An antibody Fv against HemY, mutation by mutation

We started with an antibody Fv modelled against the heme biosynthesis protein HemY from Bacillales, its loops lying across the target's strands and reaching a neighbouring helix. Every structure here was predicted, and every change in binding was computed from those structures rather than measured.

The target sequence: MRCKVTLAAKKQIQAILKEQTDTNLKLRVYVTEAHGDHAHYGIGLDYRSQNDVVNAATPGVEVLLEKNNEFLNDIVIDYDPAQSSFIINNPRHGHHHH

The starting design, numbered sequentially along each chain: VH: EVQLVQSGAEVKKPGSSVKVSCKASGGNFRKDAISWVRQAPGQGLEWMGGIIIIFGTINYAQKFQGRVTITADESTSTAYMELSSLRSEDTAVYYCARFPLSNQYGFDSWGQGTLVTVSS VL: NFMLTQPHSVSESPGKTVTISCTRSSGSIGDRYVYWYQQRPGSAPTTVIYRNDQRSSGVPDRFSGSIDSSSNSASLTISGLKTEDEADYYCQSYDPGSFTLVFGGGTKLTVL

Co-folded model of the target and the binder:
């Protein structure tokens, strides 16, 4: 399961995680709602479980993704500094915001 | 120490809406998850939804989906919950509660509660 | 998408030990942390146990939390019961798939 993290998002994620006292906390991206071939996404902090894949394709960033969820494959985590918000895109299934 | 101060009690008619505010002080609001939890008279705690401020992620309990709107204003460190299409069974004390992201200590700060009474 | 089931009430005498159960209906209790809250009449809840078995600051060591994977449940144990422990107790966990929180139905502890 692949996940890309833009440079802007990486900087924000690393800053957030650096302030955590529990180094076992990681970023999680999850599906809040799905409609046909579209999904809505959320971002949080969580612990790894046996149902997770840890994506580490972007150096210095680990992302927890639930196994076997097609809507989480090939997502792109971006950050919009103008709105101070994260953006989750899935180029295969249309674009979504969280 | 973080403190959460909620807006005052409200009396509402069925079919109307209520918006409750929750102002945070003494912490880092952007790094908080703020939830709304209600408690009807003599009943248990019921999670309605929450917002993770730094991520802008909003989650709702399915029971309230479509009737509840949760927002936050970082410039004033204030979270809001609006419940629409009120019914008598919505009479409850509404709490906001903070779940700090940094340590995962659970809901470590609660507002004083806001009584919302729905009567005709 | 799950429920947490607690006994409606429990009672015990001062100085004794009580255990309040919290059973998860689906998914493993051990995959996600359980939290315990105490609520006295007329007050907002306060955290007593976080992350399964950690006491919040100021909580006496006679309060403890545990997980039992075989019964898919969490437990709050209060030893050396005092009349001030009389309160409602709630467990809480979450669904990682939708990141939604669930409280147990609550347990009224009476100290006789």
């Amino acid at each position: 399961m692949r996940c890309k993290v833009t440079l802007a998002a990486k900087k924000q994620i690393q800053a957030i995680l650096k302030e955590q006292t529990d180094t076992n906390l990681k970023l999680r991206v999850y599906v809040t709602e799905a409609h046909g071939d579209h999904a809505h996404y959320g971002i949080g902090l969580d612990y790894r479980s046996q149902n997770d894949v840890v994506n580490a394709a972007t150096p210095g960033v680990e992302v927890l993704l639930e196994k076997n969820n097609e809507f989480l494959n090939d997502i792109v985590i971006d950050y919009d500094p103008a709105q101070s918000s994260f953006i989750i895109n899935n180029p295969r299934h249309g674009h979504h915001h969280h | 120490e973080v403190q959460l101060v909620q807006s005052g009690a409200e009396v509402k008619k069925p079919g109307s809406s209520v918006k409750v505010s929750c102002k945070a002080s003494g912490g880092n609001f952007r790094k908080d998850a703020i939830s709304w939890v209600r408690q009807a008279p003599g009943q248990g705690l019921e999670w309605m939804g929450g917002i993770i401020i730094i991520f802008g992620t909003i989650n709702y309990a399915q029971k309230f989906q479509g009737r509840v709107t949760i927002t936050a204003d970082e410039s004033t460190s204030t979270a809001y919950m609006e419940l629409s299409s009120l019914r008598s069974e919505d009479t409850a004390v509404y709490y906001c509660a903070r779940f700090p992201l940094s340590n995962q200590y659970g809901f470590d700060s609660w507002g004083q509660g806001t009584l919302v009474t729905v009567s005709s | 998408n799950f429920m947490l089931t607690q006994p409606h009430s429990v009672s015990e005498s001062p100085g004794k030990t009580v255990t309040i159960s919290c059973t998860r209906s689906s998914g493993s209790i051990g995959d996600r942390y359980v939290y315990w809250y105490q609520q006295r009449p007329g007050s907002a809840p306060t955290t007593v146990i976080y992350r399964n078995d950690q006491r919040s600051s100021g909580v006496p060591d006679r309060f403890s939390g545990s997980i039992d994977s075989s019964s898919n449940s969490a437990s709050l144990t209060i030893s050396g019961l005092k009349t001030e422990d009389e309160a409602d107790y709630y467990c809480q966990s979450y669904d990682p798939g939708s990141f939604t929180l669930v409280f147990g139905g609550g347990t009224k502890l009476t100290v006789l």

Heavy-chain F55 sat in a largely hydrophobic patch formed by target I16, L27, I43, G44, L45 and F86. Nearby, heavy-chain T57 hydrogen-bonded to the backbone of target I43, and heavy-chain N59 to target Y30. The light chain gathered around target R28, Y30, D46 and Y47. This was our first working design.

When heavy-chain S102N and light-chain F99S were applied, binding was predicted to weaken. The backbone of S102 had hydrogen-bonded to target Q20 and T21, whereas asparagine only grazed the target. F99 had rested against target R28, Y30 and D46, and the small serine reached only Y30. Either loss could have mattered.

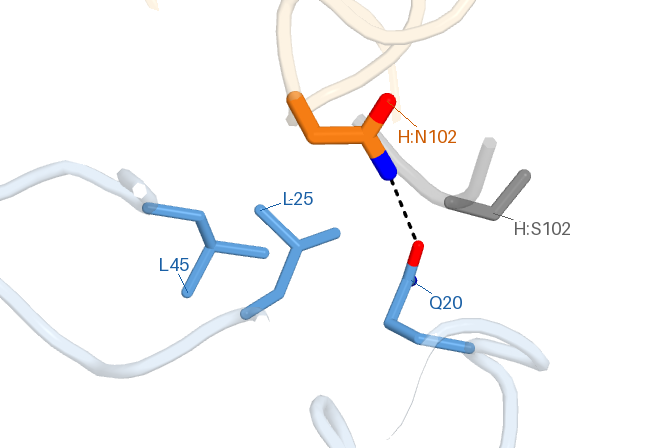
Heavy-chain S102N near target Q20, L25 and L45, with the old binder laid onto the new pose, the old side chain gray, the new one orange and target residues blue. In every panel, a dashed line is a polar contact in that particular model; the text goes by what most predictions agree on, which may be fewer bonds.

For the variant with heavy-chain S102E and light-chain F99S, computed binding strength shrank sharply. The same contacts went, the pose shifted, and light-chain hydrogen bonds to target D46 and S49 broke. Only glutamate distinguished this variant from the previous one, so its charge, close to target E19 and D22, may explain the larger drop.

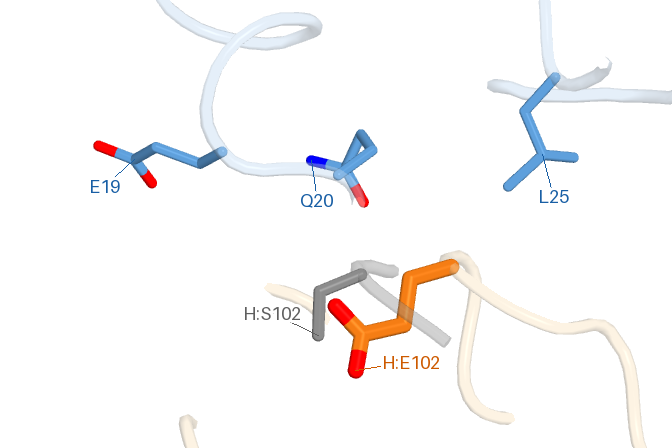
Heavy-chain S102E with target E19, Q20 and L25.

The binder with light-chain R51E and S98V was predicted to roughly match the working design. Glutamate gave up the arginine's packing against target Y47, and valine, like serine, merely brushed target Y30. New hydrogen bonds from heavy-chain R30 and L101 may have offset the losses. Neither mutation was kept.

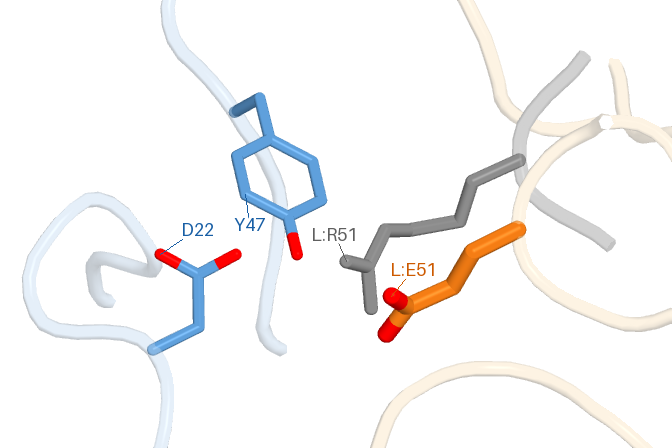
Light-chain R51E with target D22 and Y47.

Modelled binding after heavy-chain F55L and light-chain R32Y was far worse than that of the working design. The pair removed the aromatic ring from the hydrophobic patch and the arginine that had formed a salt bridge with target D46. No reliable pose emerged, so the new contacts were unknown, and neither mutation could be blamed alone.

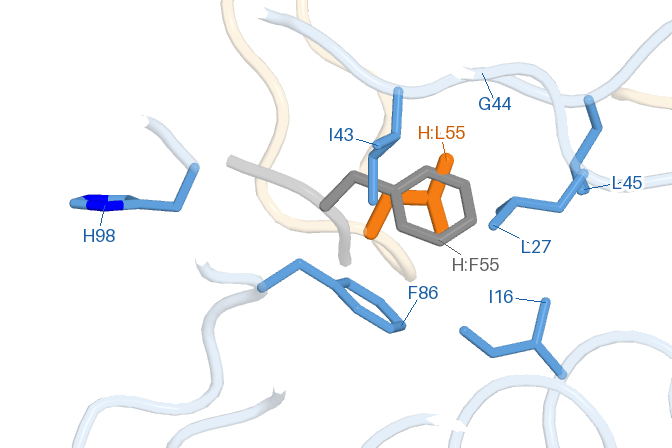
Heavy-chain F55L with target I16, L27, I43, L45 and F86.

With heavy-chain F55T and T57E applied, the hold on the target was expected to weaken greatly. The binder could not be placed with confidence. Plausibly, threonine was too small and polar to replace the ring, while glutamate brought a charge to where T57 had met the target's backbone.

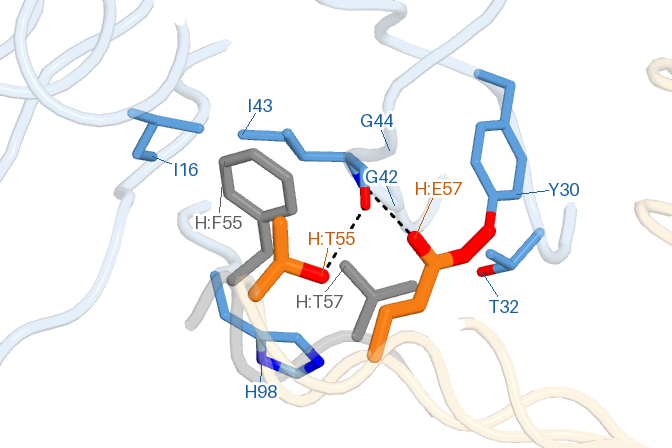
Heavy-chain F55T and T57E with target I16, Y30, G42 and I43.

For the heavy-chain T57W and N59W variant, predicted binding fell steeply. W57 still lay against target G42 and I43 but lacked threonine's hydrogen bond, and W59 lost target Y30 without finding another steady partner. Bulk seemed a poor substitute for these small polar contacts, even though heavy-chain Q104 and Y105 gained hydrogen bonds.

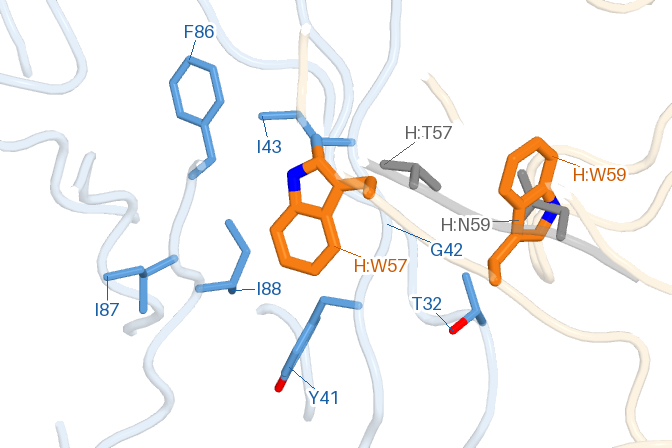
Heavy-chain T57W and N59W with target T32, G42, I43 and F86.

The binder with heavy-chain T57H and Q104M underperformed the working design in the predictions. Histidine touched target I43 without bonding to its backbone, and methionine kept glutamine's contact with target Y47 but let go of L25. Heavy-chain N59 also lost its hydrogen bond to target Y30, so the cost may have been shared.

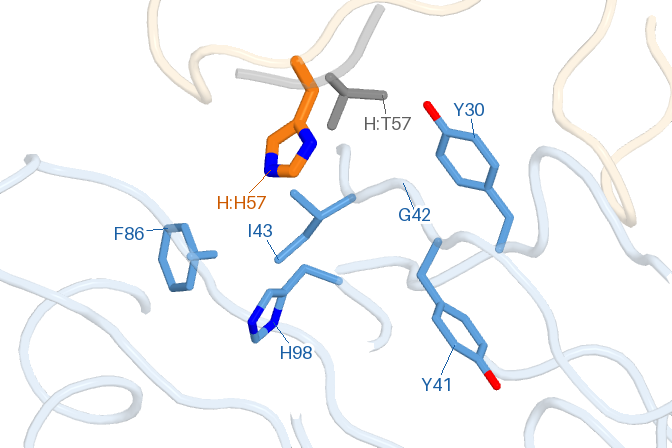
Heavy-chain T57H with target Y30, G42, I43 and F86.

Computed binding after heavy-chain T57H and light-chain R32Q was far below that of the working design. There was no trustworthy pose to inspect. We could only infer that removing both the threonine bonded to target I43 and the charge paired with target D46 was costly. The starting design remained the working design.

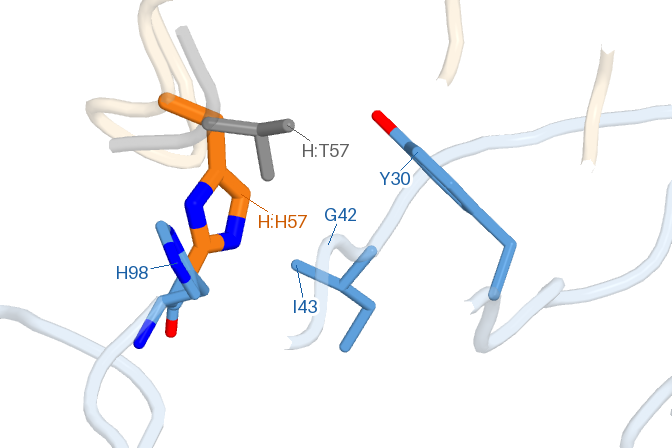
Heavy-chain T57H with target Y30, G42, I43 and H98.

When heavy-chain N59D and light-chain S98F were applied, binding was predicted to strengthen. Aspartate traded the hydrogen bond with target Y30 for packing against T32, while phenylalanine made no steady contact where serine had skimmed target Y30 and V31. Those contacts did not explain the gain, though a new salt bridge from light-chain R32 to target E66 may have helped. Both mutations entered the working design.

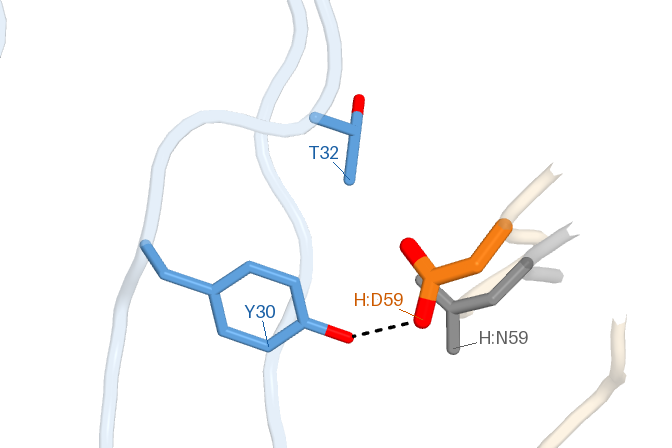
Heavy-chain N59D with target Y30 and T32.

For the heavy-chain F55R and S102T variant, expected binding strength dropped a long way, and the pose was uncertain. S102 had by now only a glancing contact with target Q20 and L25, whereas F55 still filled the hydrophobic patch. A charge in that patch was the likelier cause, though the pairing left this unproven.

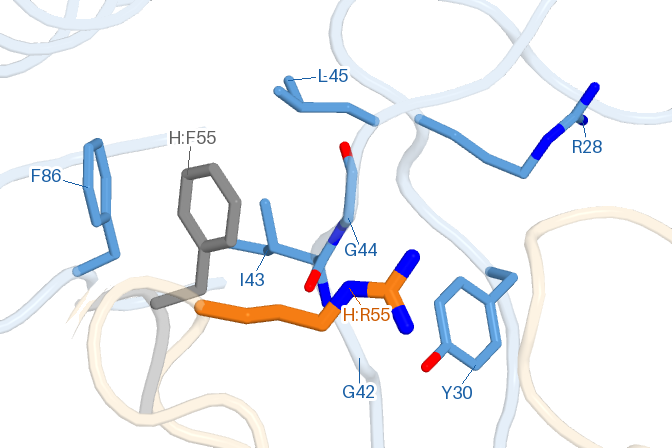
Heavy-chain F55R, with the variant laid onto the earlier design's pose, near target R28, I43, L45 and F86.

The binder with heavy-chain F55M and light-chain G97P was predicted to trail the working design badly. Methionine kept much of the patch but missed target L27 and F86, suggesting that a flexible hydrophobic chain could not stand in for the broad ring. Proline pressed against target E66, which glycine had scarcely reached, and heavy-chain Q104 lost its packing against target L25 and Y47.

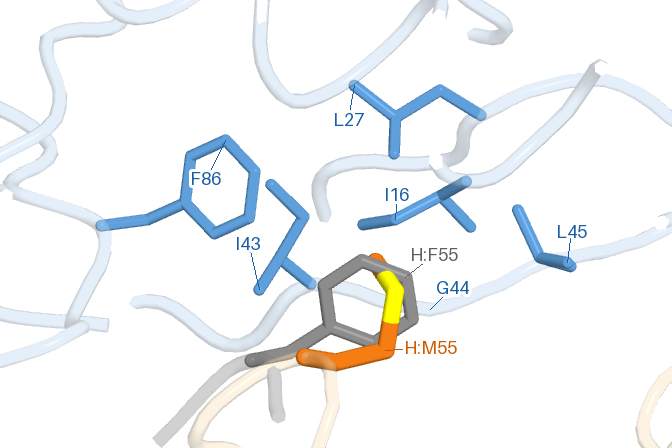
Heavy-chain F55M with target I16, L27, I43, L45 and F86.

Modelled binding after heavy-chain T57M and D59M was much poorer than that of the working design. M57 lay against target Y30 and I43 but had no hydroxyl for the backbone hydrogen bond, and M59 lost touch with target T32. The salt bridges from light-chain R32 to target D52 and E66 also disappeared. Again, nonpolar bulk apparently failed to repay lost polar contacts.

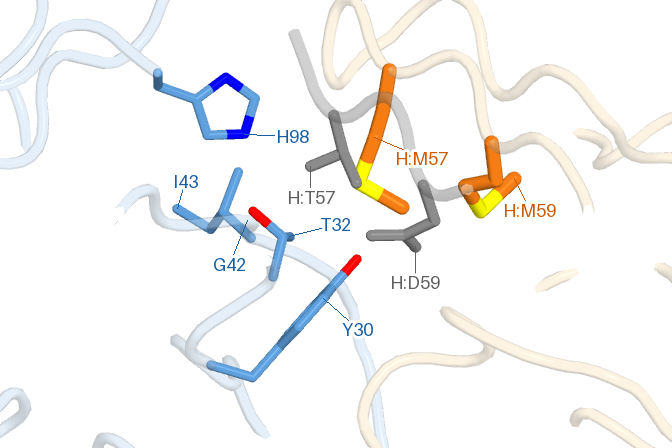
Heavy-chain T57M and D59M with target Y30, T32, G42 and I43.

With heavy-chain Q104P and light-chain P96L applied, the hold on the target was expected to tighten. P104 kept glutamine's contacts with target L25 and Y47 and added L45. L96 kept target R28 and extended to Y30 and E66, while heavy-chain Y105 settled against target D46. Broader packing from either chain may have brought the gain, and both mutations were carried forward.

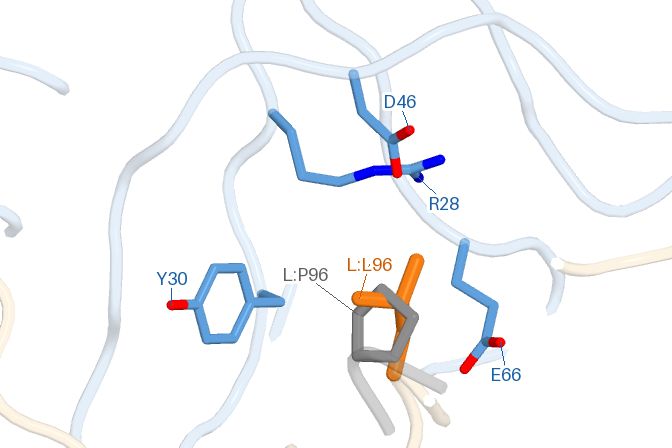
Light-chain P96L with target R28, Y30, D46 and E66.

For the variant with heavy-chain R30M and light-chain Y94N, predicted binding stayed about level. R30 had hydrogen-bonded to the backbone of target S84, and Y94 to target D46, and neither replacement held a steady contact. Those bonds seemed dispensable, or were offset as light-chain D31 met target S49 and Q50. The working design was unchanged.

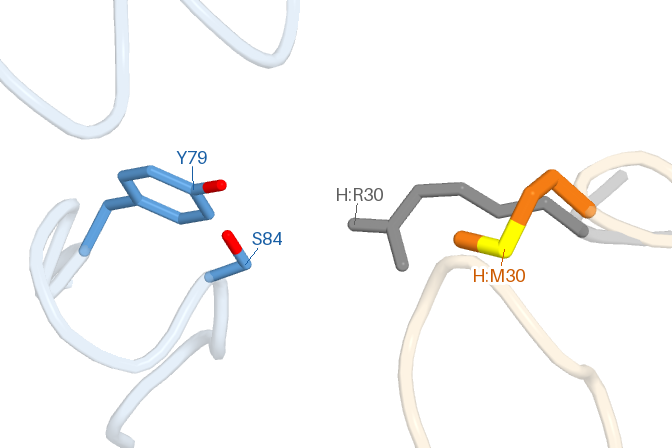
Heavy-chain R30M with target Y79 and S84.

Computed binding after heavy-chain I58L and light-chain R32Y was better than that of the working design. Leucine, like isoleucine, hardly reached target T32. The arginine had bonded to target S49 and E66 but sat near the like charge of target R28. Tyrosine packed against E66 and hydrogen-bonded to it, plausibly keeping a partner while shedding the repulsion, and heavy-chain Y105 gained a hydrogen bond to target Y30. Both mutations were kept. This also cast suspicion on heavy-chain F55L in its earlier pairing with R32Y, although the surrounding design had since changed.

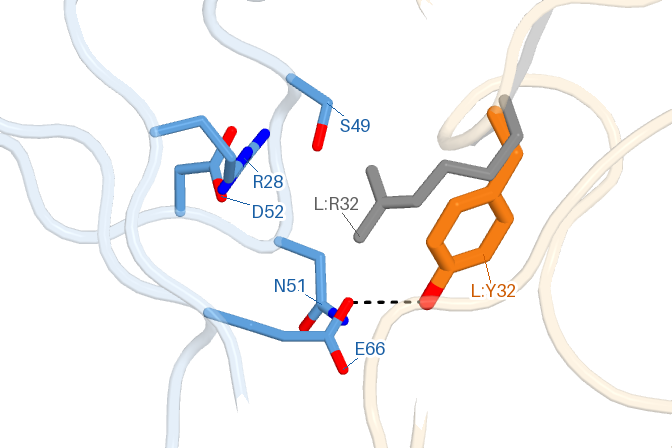
Light-chain R32Y with target R28, S49, N51, D52 and E66.

That gave us the best design overall, carrying heavy-chain I58L, N59D and Q104P and light-chain R32Y, P96L and S98F. It was predicted to bind far better than the start, with a confidently modelled interface. In this pose heavy-chain D59 hydrogen-bonded to target Y30, and light-chain F98 lay against target V31, E33 and A34.

Its sequence: VH: EVQLVQSGAEVKKPGSSVKVSCKASGGNFRKDAISWVRQAPGQGLEWMGGIIIIFGTLDYAQKFQGRVTITADESTSTAYMELSSLRSEDTAVYYCARFPLSNPYGFDSWGQGTLVTVSS VL: NFMLTQPHSVSESPGKTVTISCTRSSGSIGDYYVYWYQQRPGSAPTTVIYRNDQRSSGVPDRFSGSIDSSSNSASLTISGLKTEDEADYYCQSYDLGFFTLVFGGGTKLTVL

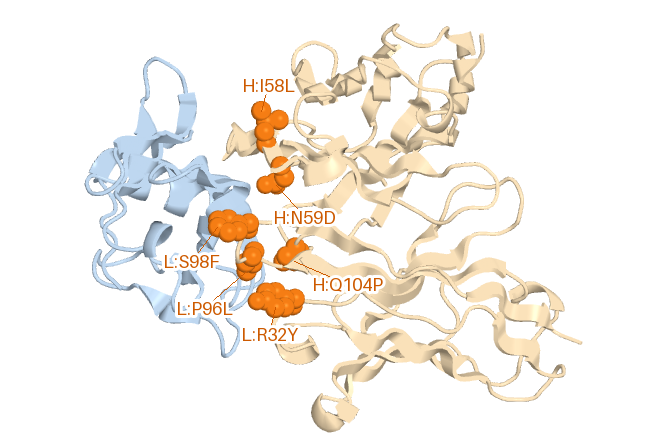
The whole final complex, with the target pale blue, the binder pale orange and side chains that differ from the start as orange spheres.

So what did this target want? On the heavy chain, the predictions favored phenylalanine at 55 for the hydrophobic patch, threonine at 57 for the backbone of target I43, a short polar side chain such as aspartate at 59, and proline at 104 against target Y47. On the light chain, they favored a neutral, hydrogen-bonding tyrosine at 32 beside target E66, leucine at 96, and phenylalanines at 98 and 99 along the strand bearing target Y30 and V31.

They disfavored variants that replaced heavy-chain F55, put larger side chains at heavy-chain 57 and 59, or shrank light-chain F99 while changing heavy-chain S102, especially to an acid. Because mutations came in pairs, most of these preferences remained inferences, but together they pointed to preserving the heavy-chain ring and its neighbouring hydrogen bond while broadening the packing around them.